User: The target is OppF, the ATP-binding protein of a bacterial oligopeptide ABC transporter: MADERPLLAVRGLKKHFALGQGKLLKAVEQFTLSVRVGETVGLVGESGCGKSTAGRTIMRLYEATEGEVLFDGEDVHRLRGRKLQAFRRSVQMVFQDPYASLNPRITVGGIVGEGLDIHRLCAGRRERAARVAELLQAVGLPEDAAGRYPHEFSGGQRQRIGIARALAVEPRLLVADEPLSALDVSVQAQVVQLLYRLQRERGLTYLFIAHDLAMVKLISDRVGVMYLGCLVETAPSAELYARPQHPYTQSLLAAAPLPDPAAERLRPRLLPSGEPPSPLDPPSGCPFRTRCPHAQPVCAASMPAPKTVGPDHTVACHLI

The starting design is a 64-residue minibinder: MTEEEKLLEVIVEAAKDPKETEWAVIYFEWFRFKLEQNGLLNERLERIAEEVEEFLEEVMKANQ

Predicted structure:
């Protein structure tokens, strides 16, 4: 019995970009992650670590260089025709910059209703208008917002428009890429509450991409940690924050301001030294080895494979 | 009433529903931390946050 098949299963994903002149950006080099129905998985790491590229490759906005992306058991990169359209309806994105992601020349009603048109989900204009009005109300915007343009709204309101657009097609998975980073604290709080309410009400599954560790701790069931294109650790949120295993994860959490004042759960600081490596010339083997206080010759010799070290807890480190 | 104070009231009201109490506690911890991190936690707001914390502790005990 295939009980508990994940909604999303990503296996050995790689995404490389050819930059010309023989240069290759290995934006995602080792990424294996699953997401269960109704689950929130947070994906964290420093800027430029490949989080957004992984999310966009999962959505097939980028073609994978290697590996598999299975959505509800089907390989996304082999889908065509109606199956591909069904996949694109089922997985929707909430973008980091609400102003840049919304067409300023189209009304809010046009923006929110675009997916309804593409997927032919409404019988006529009257039904479409009613669906748009419901969506705007669901994200806490006034009904008359549909006739207005994005620049007439605050950054927080524009983010709600982007969420309503994503919800219009009744997706199963939302990929939220740094959705709060441009917002002040009180607006962030309001959008977090909205996302929480929507998940409870609609049974949504989230892949939440951020670098804000306190935010990720708040919203996530499980957390994946990325460094230089590699998913180095995944764990249940409580386990990750209490007992991080990968040296990078340990240093990341030790350096981060977190709401928990439990300094005793943190080891003596083994903060990484030196500058982060260039993603155009990543270290051989383990990408963290050049900044790792525990580095051994094997760390340079080969990429560490993910190892299961506990329930839902995997670590890509030779020394664990 | 400031936006921060309004959100603290929303937290208190959410916590009264036993199904939402754990979320309300975790959300409060995050929100207070973000207020401190951004220098928004003045003396008045700190007192209110302490009252909210005490209330949340009582609700958690009552739900056990």
């Amino acid at each position: 019995m295939a009980d508990e098949r994940p909604l999303l299963a990503v296996r050995g994903l790689k995404k490389h970009f050819a930059l010309g002149q023989g240069k290759l950006l290995k934006a995602v080099e080792q990424f294996t992650l699953s997401v269960r129905v109704g689950e929130t998985v947070g994906l964290v790491g420093e800027s430029g670590c490949g989080k957004s590229t992984a999310g966009r490759t999962i959505m097939r906005l980028y073609e994978a260089t290697e590996g598999e992306v299975l959505f509800d058991g089907e390989d996304v990169h082999r889908l065509r025709g109606r199956k591909l359209q069904a996949f694109r309806r089922s997985v929707q994105m909430v973008f980091q910059d609400p102003y840049a992601s919304l067409n300023p020349r189209i009304t809010v009603g046009g923006i929110v209703g675009e997916g309804l048109d593409i997927h032919r989900l409404c019988a006529g204009r009257r039904e479409r208008a009613a669906r748009v009005a419901e969506l705007l109300q669901a994200v806490g915007l006034p009904e008359d917002a549909a006739g207005r343009y994005p620049h007439e709204f605050s950054g927080g309101q524009r983010q709600r428009i982007g969420i309503a657009r994503a919800l219009a097609v009744e997706p199963r998975l939302l990929v939220a890429d740094e959705p709060l980073s441009a917002l002040d604290v009180s607006v962030q709080a309001q959008v977090v509450q909205l996302l929480y309410r929507l998940q409870r009400e609609r049974g949504l599954t989230y892949l939440f991409i951020a670098h804000d560790l306190a935010m990720v701790k708040l919203i996530s069931d499980r957390v994946g940690v990325m460094y230089l294109g590699c998913l180095v650790e995944t764990a249940p949120s409580a386990e990750l924050y209490a007992r991080p295993q990968h040296p990078y994860t340990q240093s990341l959490l030790a350096a981060a301001p977190l709401p928990d004042p439990a300094a005793e759960r943190l080891r003596p600081r083994l903060l990484p030294s030196g500058e982060p490596p260039s993603p155009l010339d990543p270290p051989s083997g383990c990408p963290f080895r050049t900044r790792c206080p525990h580095a051994q010759p094997v760390c340079a010799a080969s990429m560490p494979a993910p190892k299961t070290v506990g329930p839902d807890h995997t670590v890509a480190c030779h020394l664990i | 009433m400031t936006e921060e104070e309004k959100l603290l009231e929303v937290i208190v009201e959410a916590a009264k529903d036993p199904k939402e109490t754990e979320w309300a506690v975790i959300y409060f911890e995050w929100f207070r931390f973000k207020l401190e991190q951004n220098g928004l936690l003045n003396e008045r707001l700190e007192r209110i946050a302490e009252e909210v914390e005490e209330f949340l502790e009582e609700v958690m005990k009552a739900n056990q």

How does it sit on the target?

Expert: All structures here are computed models, and the outcomes are predictions drawn from them, not measurements. The binder's second helix supplies most of the interface. Its W23, I26, Y27, W30, F31 and F33 cover a largely nonpolar surface that includes target V185, A189, Y196, L218 and the P257 to P259 loop. At either end, binder E20 and K34 form salt bridges with target R200 and D212, respectively. From the first helix, E4 and L7 meet target S186.

User: Would swapping the starting design for the L7P mutant improve predicted binding?

Expert: No, it is a predicted setback. Binder L7 rests against target S186 and Q190, while the mutant cannot be placed reliably. Proline lacks a backbone amide hydrogen and probably disturbs the first helix. The starting design remains the parent.

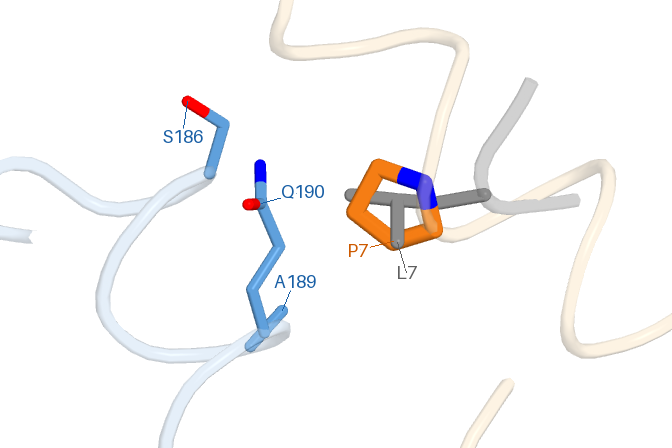
L7P beside target S186, A189 and Q190, with the old side chain gray, the new one orange and target residues blue. The close-ups each come from a single predicted structure, whose polar contacts are dashed; only those that persist from model to model count as bonds in the text.

User: Is the A14Q mutant expected to bind more strongly than the parent?

Expert: Yes, far more strongly by prediction, and it becomes the parent. Binder A14 has no consistent contact, whereas the longer glutamine hydrogen-bonds to target Q193. Binder W23 also gains a hydrogen bond to Q193, suggesting that the new amide organizes a small polar network.

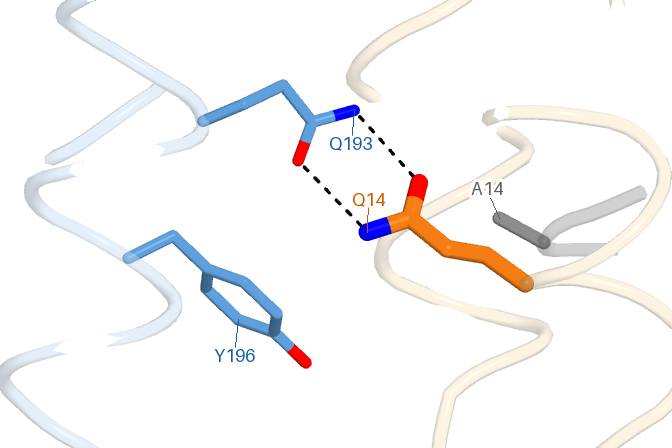
A14Q with target Q193 and Y196.

User: Is V10Y predicted to give the better binder?

Expert: No, it is predicted worse, so the parent stays. Binder V10 only grazes target Q193. Tyrosine presses against that residue, and the hydrogen bonds to it from binder Q14 and W23 disappear. The ring seems to crowd the polar network.

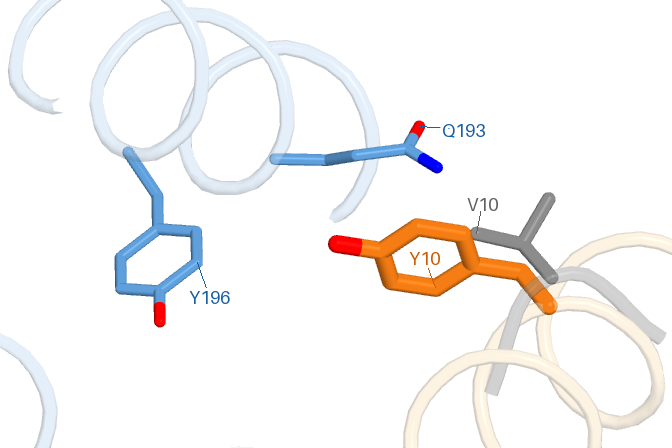
V10Y with target Q193 and Y196.

User: Would adopting F33Y improve the design?

Expert: No, the prediction is a setback, and binder F33 stays. Tyrosine keeps the loop contacts and adds hydrogen bonds to the backbone of target P257 and L258, but loses target A214. Those bonds may not repay the lost nonpolar contact and the cost of stripping water from the hydroxyl.

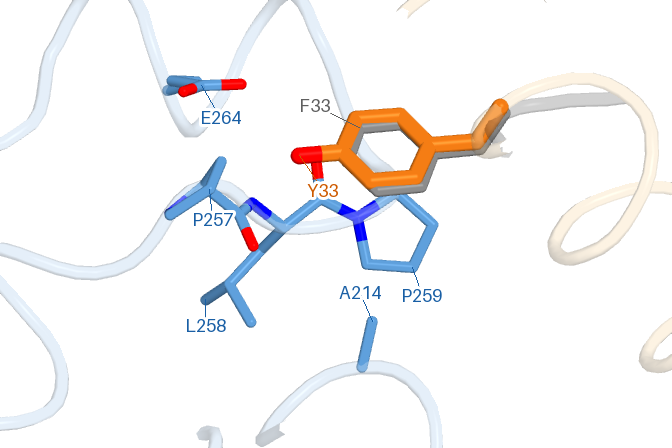
F33Y with target A214, P257, L258 and P259.

User: Is the Y27L mutant a stronger binder in the models?

Expert: Yes, it is predicted stronger and becomes the parent. Binder Y27 hydrogen-bonds to the backbone of target A189 and touches A189, V192, Q193 and L218. Leucine keeps only Q193 and L218, while binder L7 and L40 lose touch with target Q190 and V185, respectively. These losses do not explain the gain, though leucine's greater preference for helices may contribute.

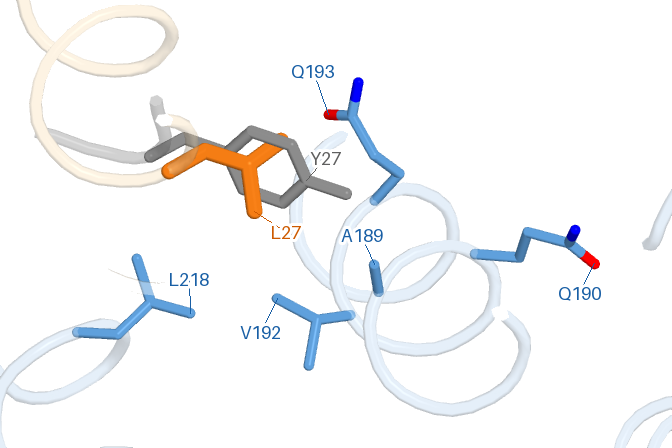
Y27L with target A189, V192, Q193 and L218.

User: Are I26R and E29V together predicted to make a better binder?

Expert: Yes, the pair is predicted better, and both carry forward. Binder R26 keeps isoleucine's contact with target L218 and adds a hydrogen bond to its backbone. Binder V29 lays a nonpolar side chain against target P259, where glutamate has no lasting contact, although binder Q37 loses target P257. Either substitution, or both, could account for the gain.

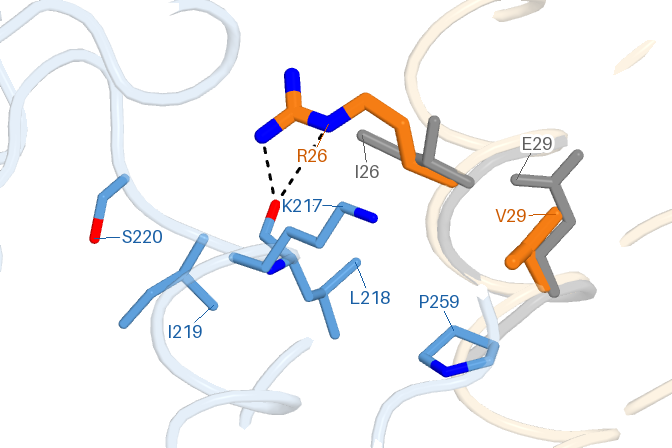
I26R and E29V with target K217, L218, I219 and P259.

User: Would replacing this parent with its L35M mutant help?

Expert: No, it is a lateral move in the predictions, so binder L35 stays. Both side chains merely brush target V185, which presumably leaves little to gain or lose.

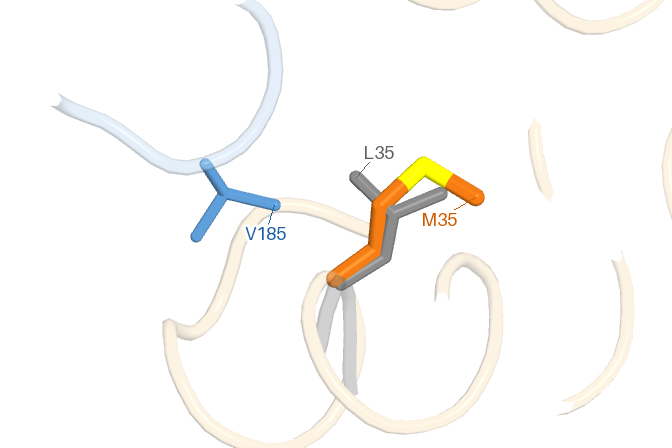
L35M with target V185.

User: Is the V10L mutant expected to bind more tightly?

Expert: No, its predicted binding is equivalent, and the parent is kept. Binder V10's faint contact with target Q193 fades with leucine. Unlike tyrosine, leucine leaves the hydrogen bonds to Q193 intact, which may be why it is tolerated.

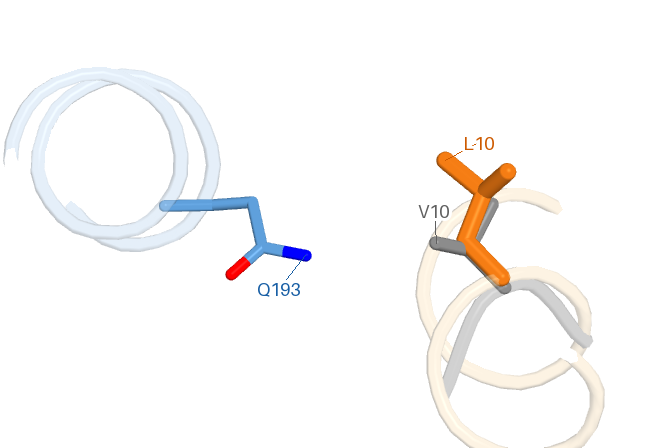
V10L with target Q193.

User: Do the predictions favor W23V over the parent?

Expert: No, it is predicted far worse. Binder W23 hydrogen-bonds to target Q193 and lies against Y196, L218 and I219. Valine reaches only Y196, and binder E20 loses its hydrogen bond to that residue. Valine appears too small to span the site.

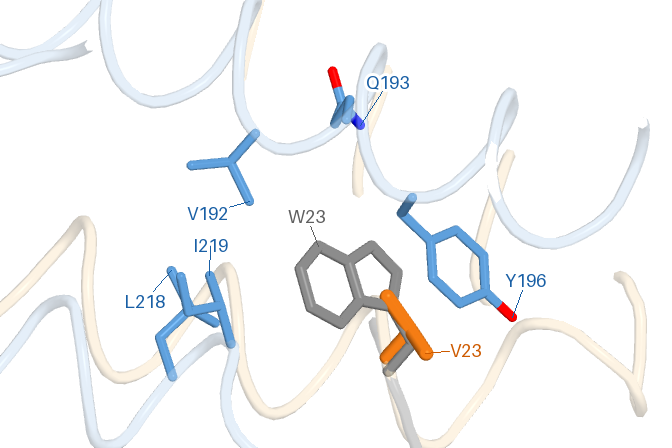
W23V with target Q193, Y196, L218 and I219.

User: Would switching to E20F be an improvement?

Expert: No, it is a large predicted setback. Binder E20 hydrogen-bonds to target Y196 and pairs with the positive charge of R200. Phenylalanine still touches both but makes neither polar interaction, so the carboxylate is probably what matters. Binder L40 regains target V185 without rescuing the mutant.

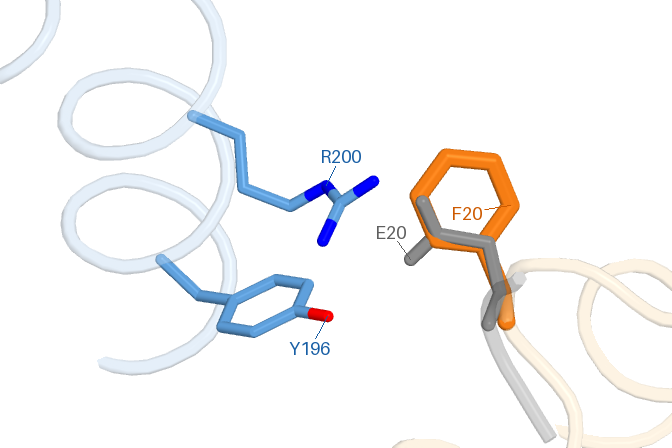
E20F with target Y196 and R200.

User: Is a mutant with both Q14L and W23R computed to bind more strongly?

Expert: No, it is computed to be far weaker. Both binder positions lose their hydrogen bonds to target Q193. Binder R23 touches target Y196 and hydrogen-bonds to its backbone and to Q199, but gives up L218 and I219. Binder E20 also loses hold of Y196. The new bonds apparently cannot replace the old arrangement, though the blame cannot be divided between the substitutions.

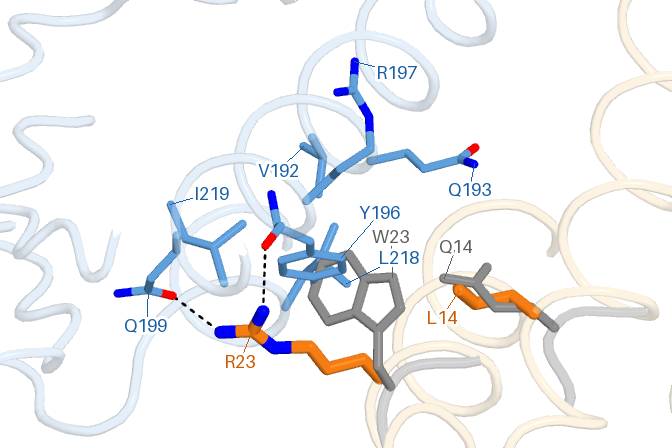
Q14L and W23R with target Q193, Y196, Q199, L218 and I219.

User: Is W23M predicted to outperform the parent?

Expert: No, it is predicted worse. Methionine retains target Y196 but loses Q193, L218 and I219. Elsewhere, binder W30 gains target V185 and binder F31 loses target A189. The penalty is smaller than with valine, perhaps because a longer, helix-friendly side chain stands in better for tryptophan.

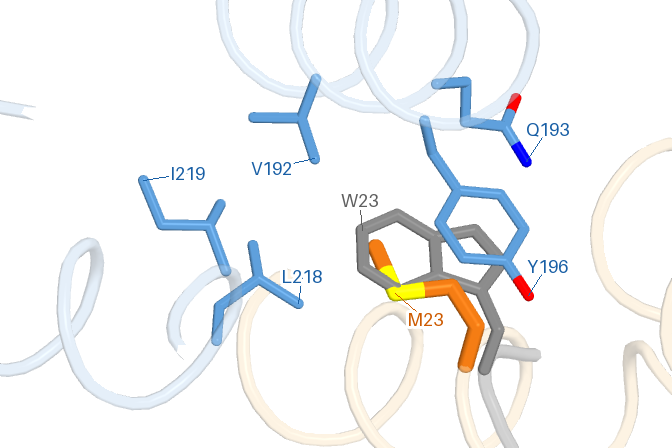
W23M with target Q193, Y196, L218 and I219.

User: Would trading the parent for W23D improve matters?

Expert: No, the models show a large setback. Aspartate touches target Y196 and forms a salt bridge with R200, but loses tryptophan's other partners. Binder E20 and F31 also part from target Y196 and A189, while binder L27 and W30 pick up target A189 and V185, respectively. A new charge pair seems a poor exchange for the broad indole ring and its hydrogen bond, and the parent keeps W23.

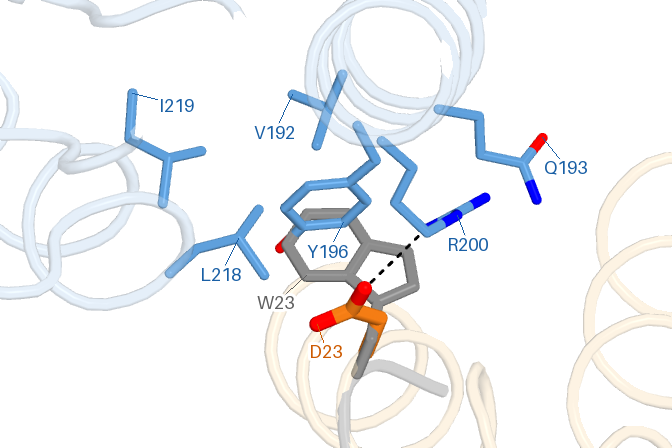
W23D with target Q193, Y196, R200, L218 and I219.

User: Is the R26K mutant expected to be a stronger binder?

Expert: No, it is predicted equivalent, so binder R26 stays. Lysine likewise leans on target L218 and hydrogen-bonds to its backbone. Either long side chain with a positive, hydrogen-donating tip appears to serve.

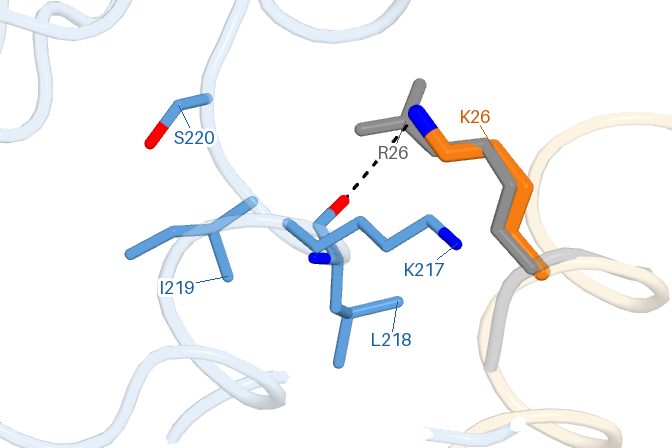
R26K with target K217, L218, I219 and S220.

User: Is N63Q predicted to make the better binder?

Expert: No, it is predicted comparable and is not carried forward. Binder position 63 lies in the third helix, where neither amide stays in contact with the target.

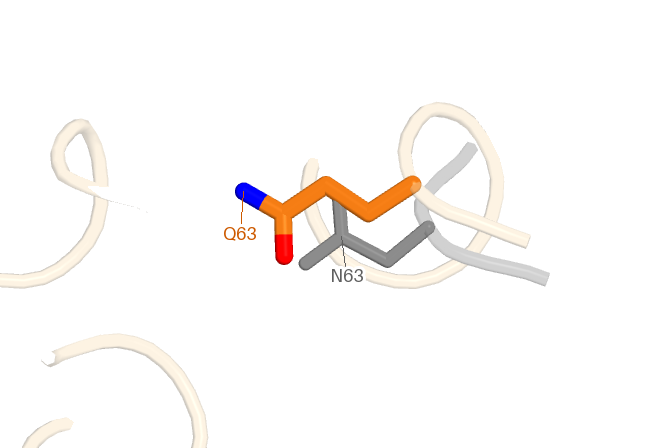
N63Q, with no target residue near enough to draw.

User: Would exchanging the parent for K19W improve it?

Expert: No, the predicted change is lateral, and binder K19 stays. This second-helix lysine skims target Y196, and tryptophan only skims Y196 and R200. The larger ring apparently finds no surface to settle against.

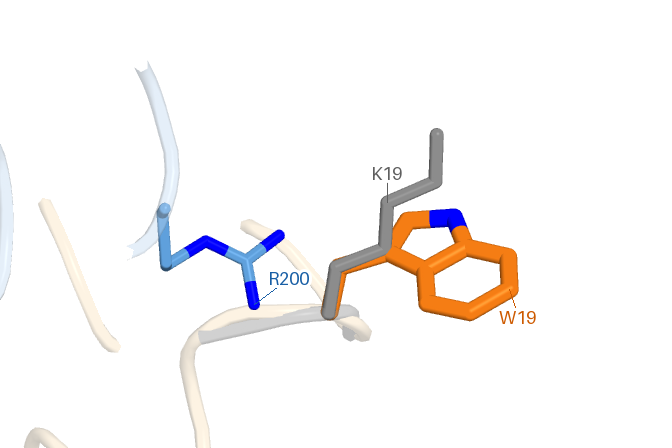
K19W with target R200.

User: Which design ranks best overall?

Expert: The one carrying A14Q, I26R, Y27L and E29V, which has a confidently modelled interface and is predicted to bind far better than the start: MTEEEKLLEVIVEQAKDPKETEWAVRLFVWFRFKLEQNGLLNERLERIAEEVEEFLEEVMKANQ

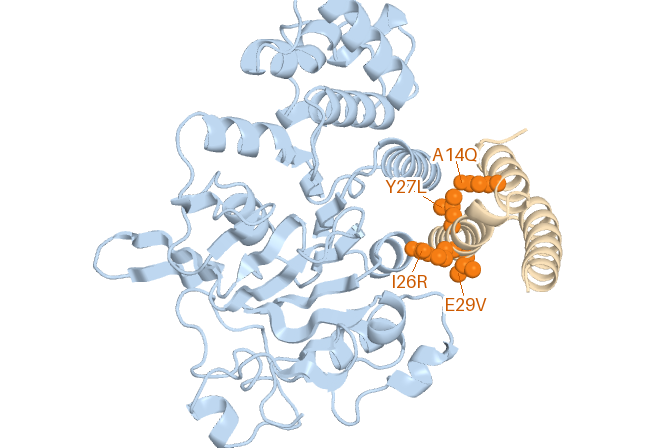
The whole final complex, with the target pale blue, the binder pale orange and side chains that differ from the start as orange spheres.

User: What does this target want from a binder?

Expert: The predictions favor a nonpolar helical face with well-placed polar partners. On the binder, that means glutamine at 14 for target Q193, glutamate at 20 for target Y196 and R200, and tryptophan at 23 to span target Q193, Y196, L218 and I219. Leucine at binder 27 and phenylalanine at 33 each fare better than tyrosine. Arginine or lysine at 26, together with valine at 29, suits target L218 and P259. Binder W30 and F31 cover the nonpolar surface around target A189, and binder K34 pairs with target D212, though no substitution tests them.

The predictions disfavor proline at binder 7, a bulky ring at 10, and replacing E20 or W23, while the substitutions at the peripheral positions 19, 35 and 63 make little difference. They also argue against adding a hydrogen bond or salt bridge at the expense of the contacts that binder W23 and F33 already make.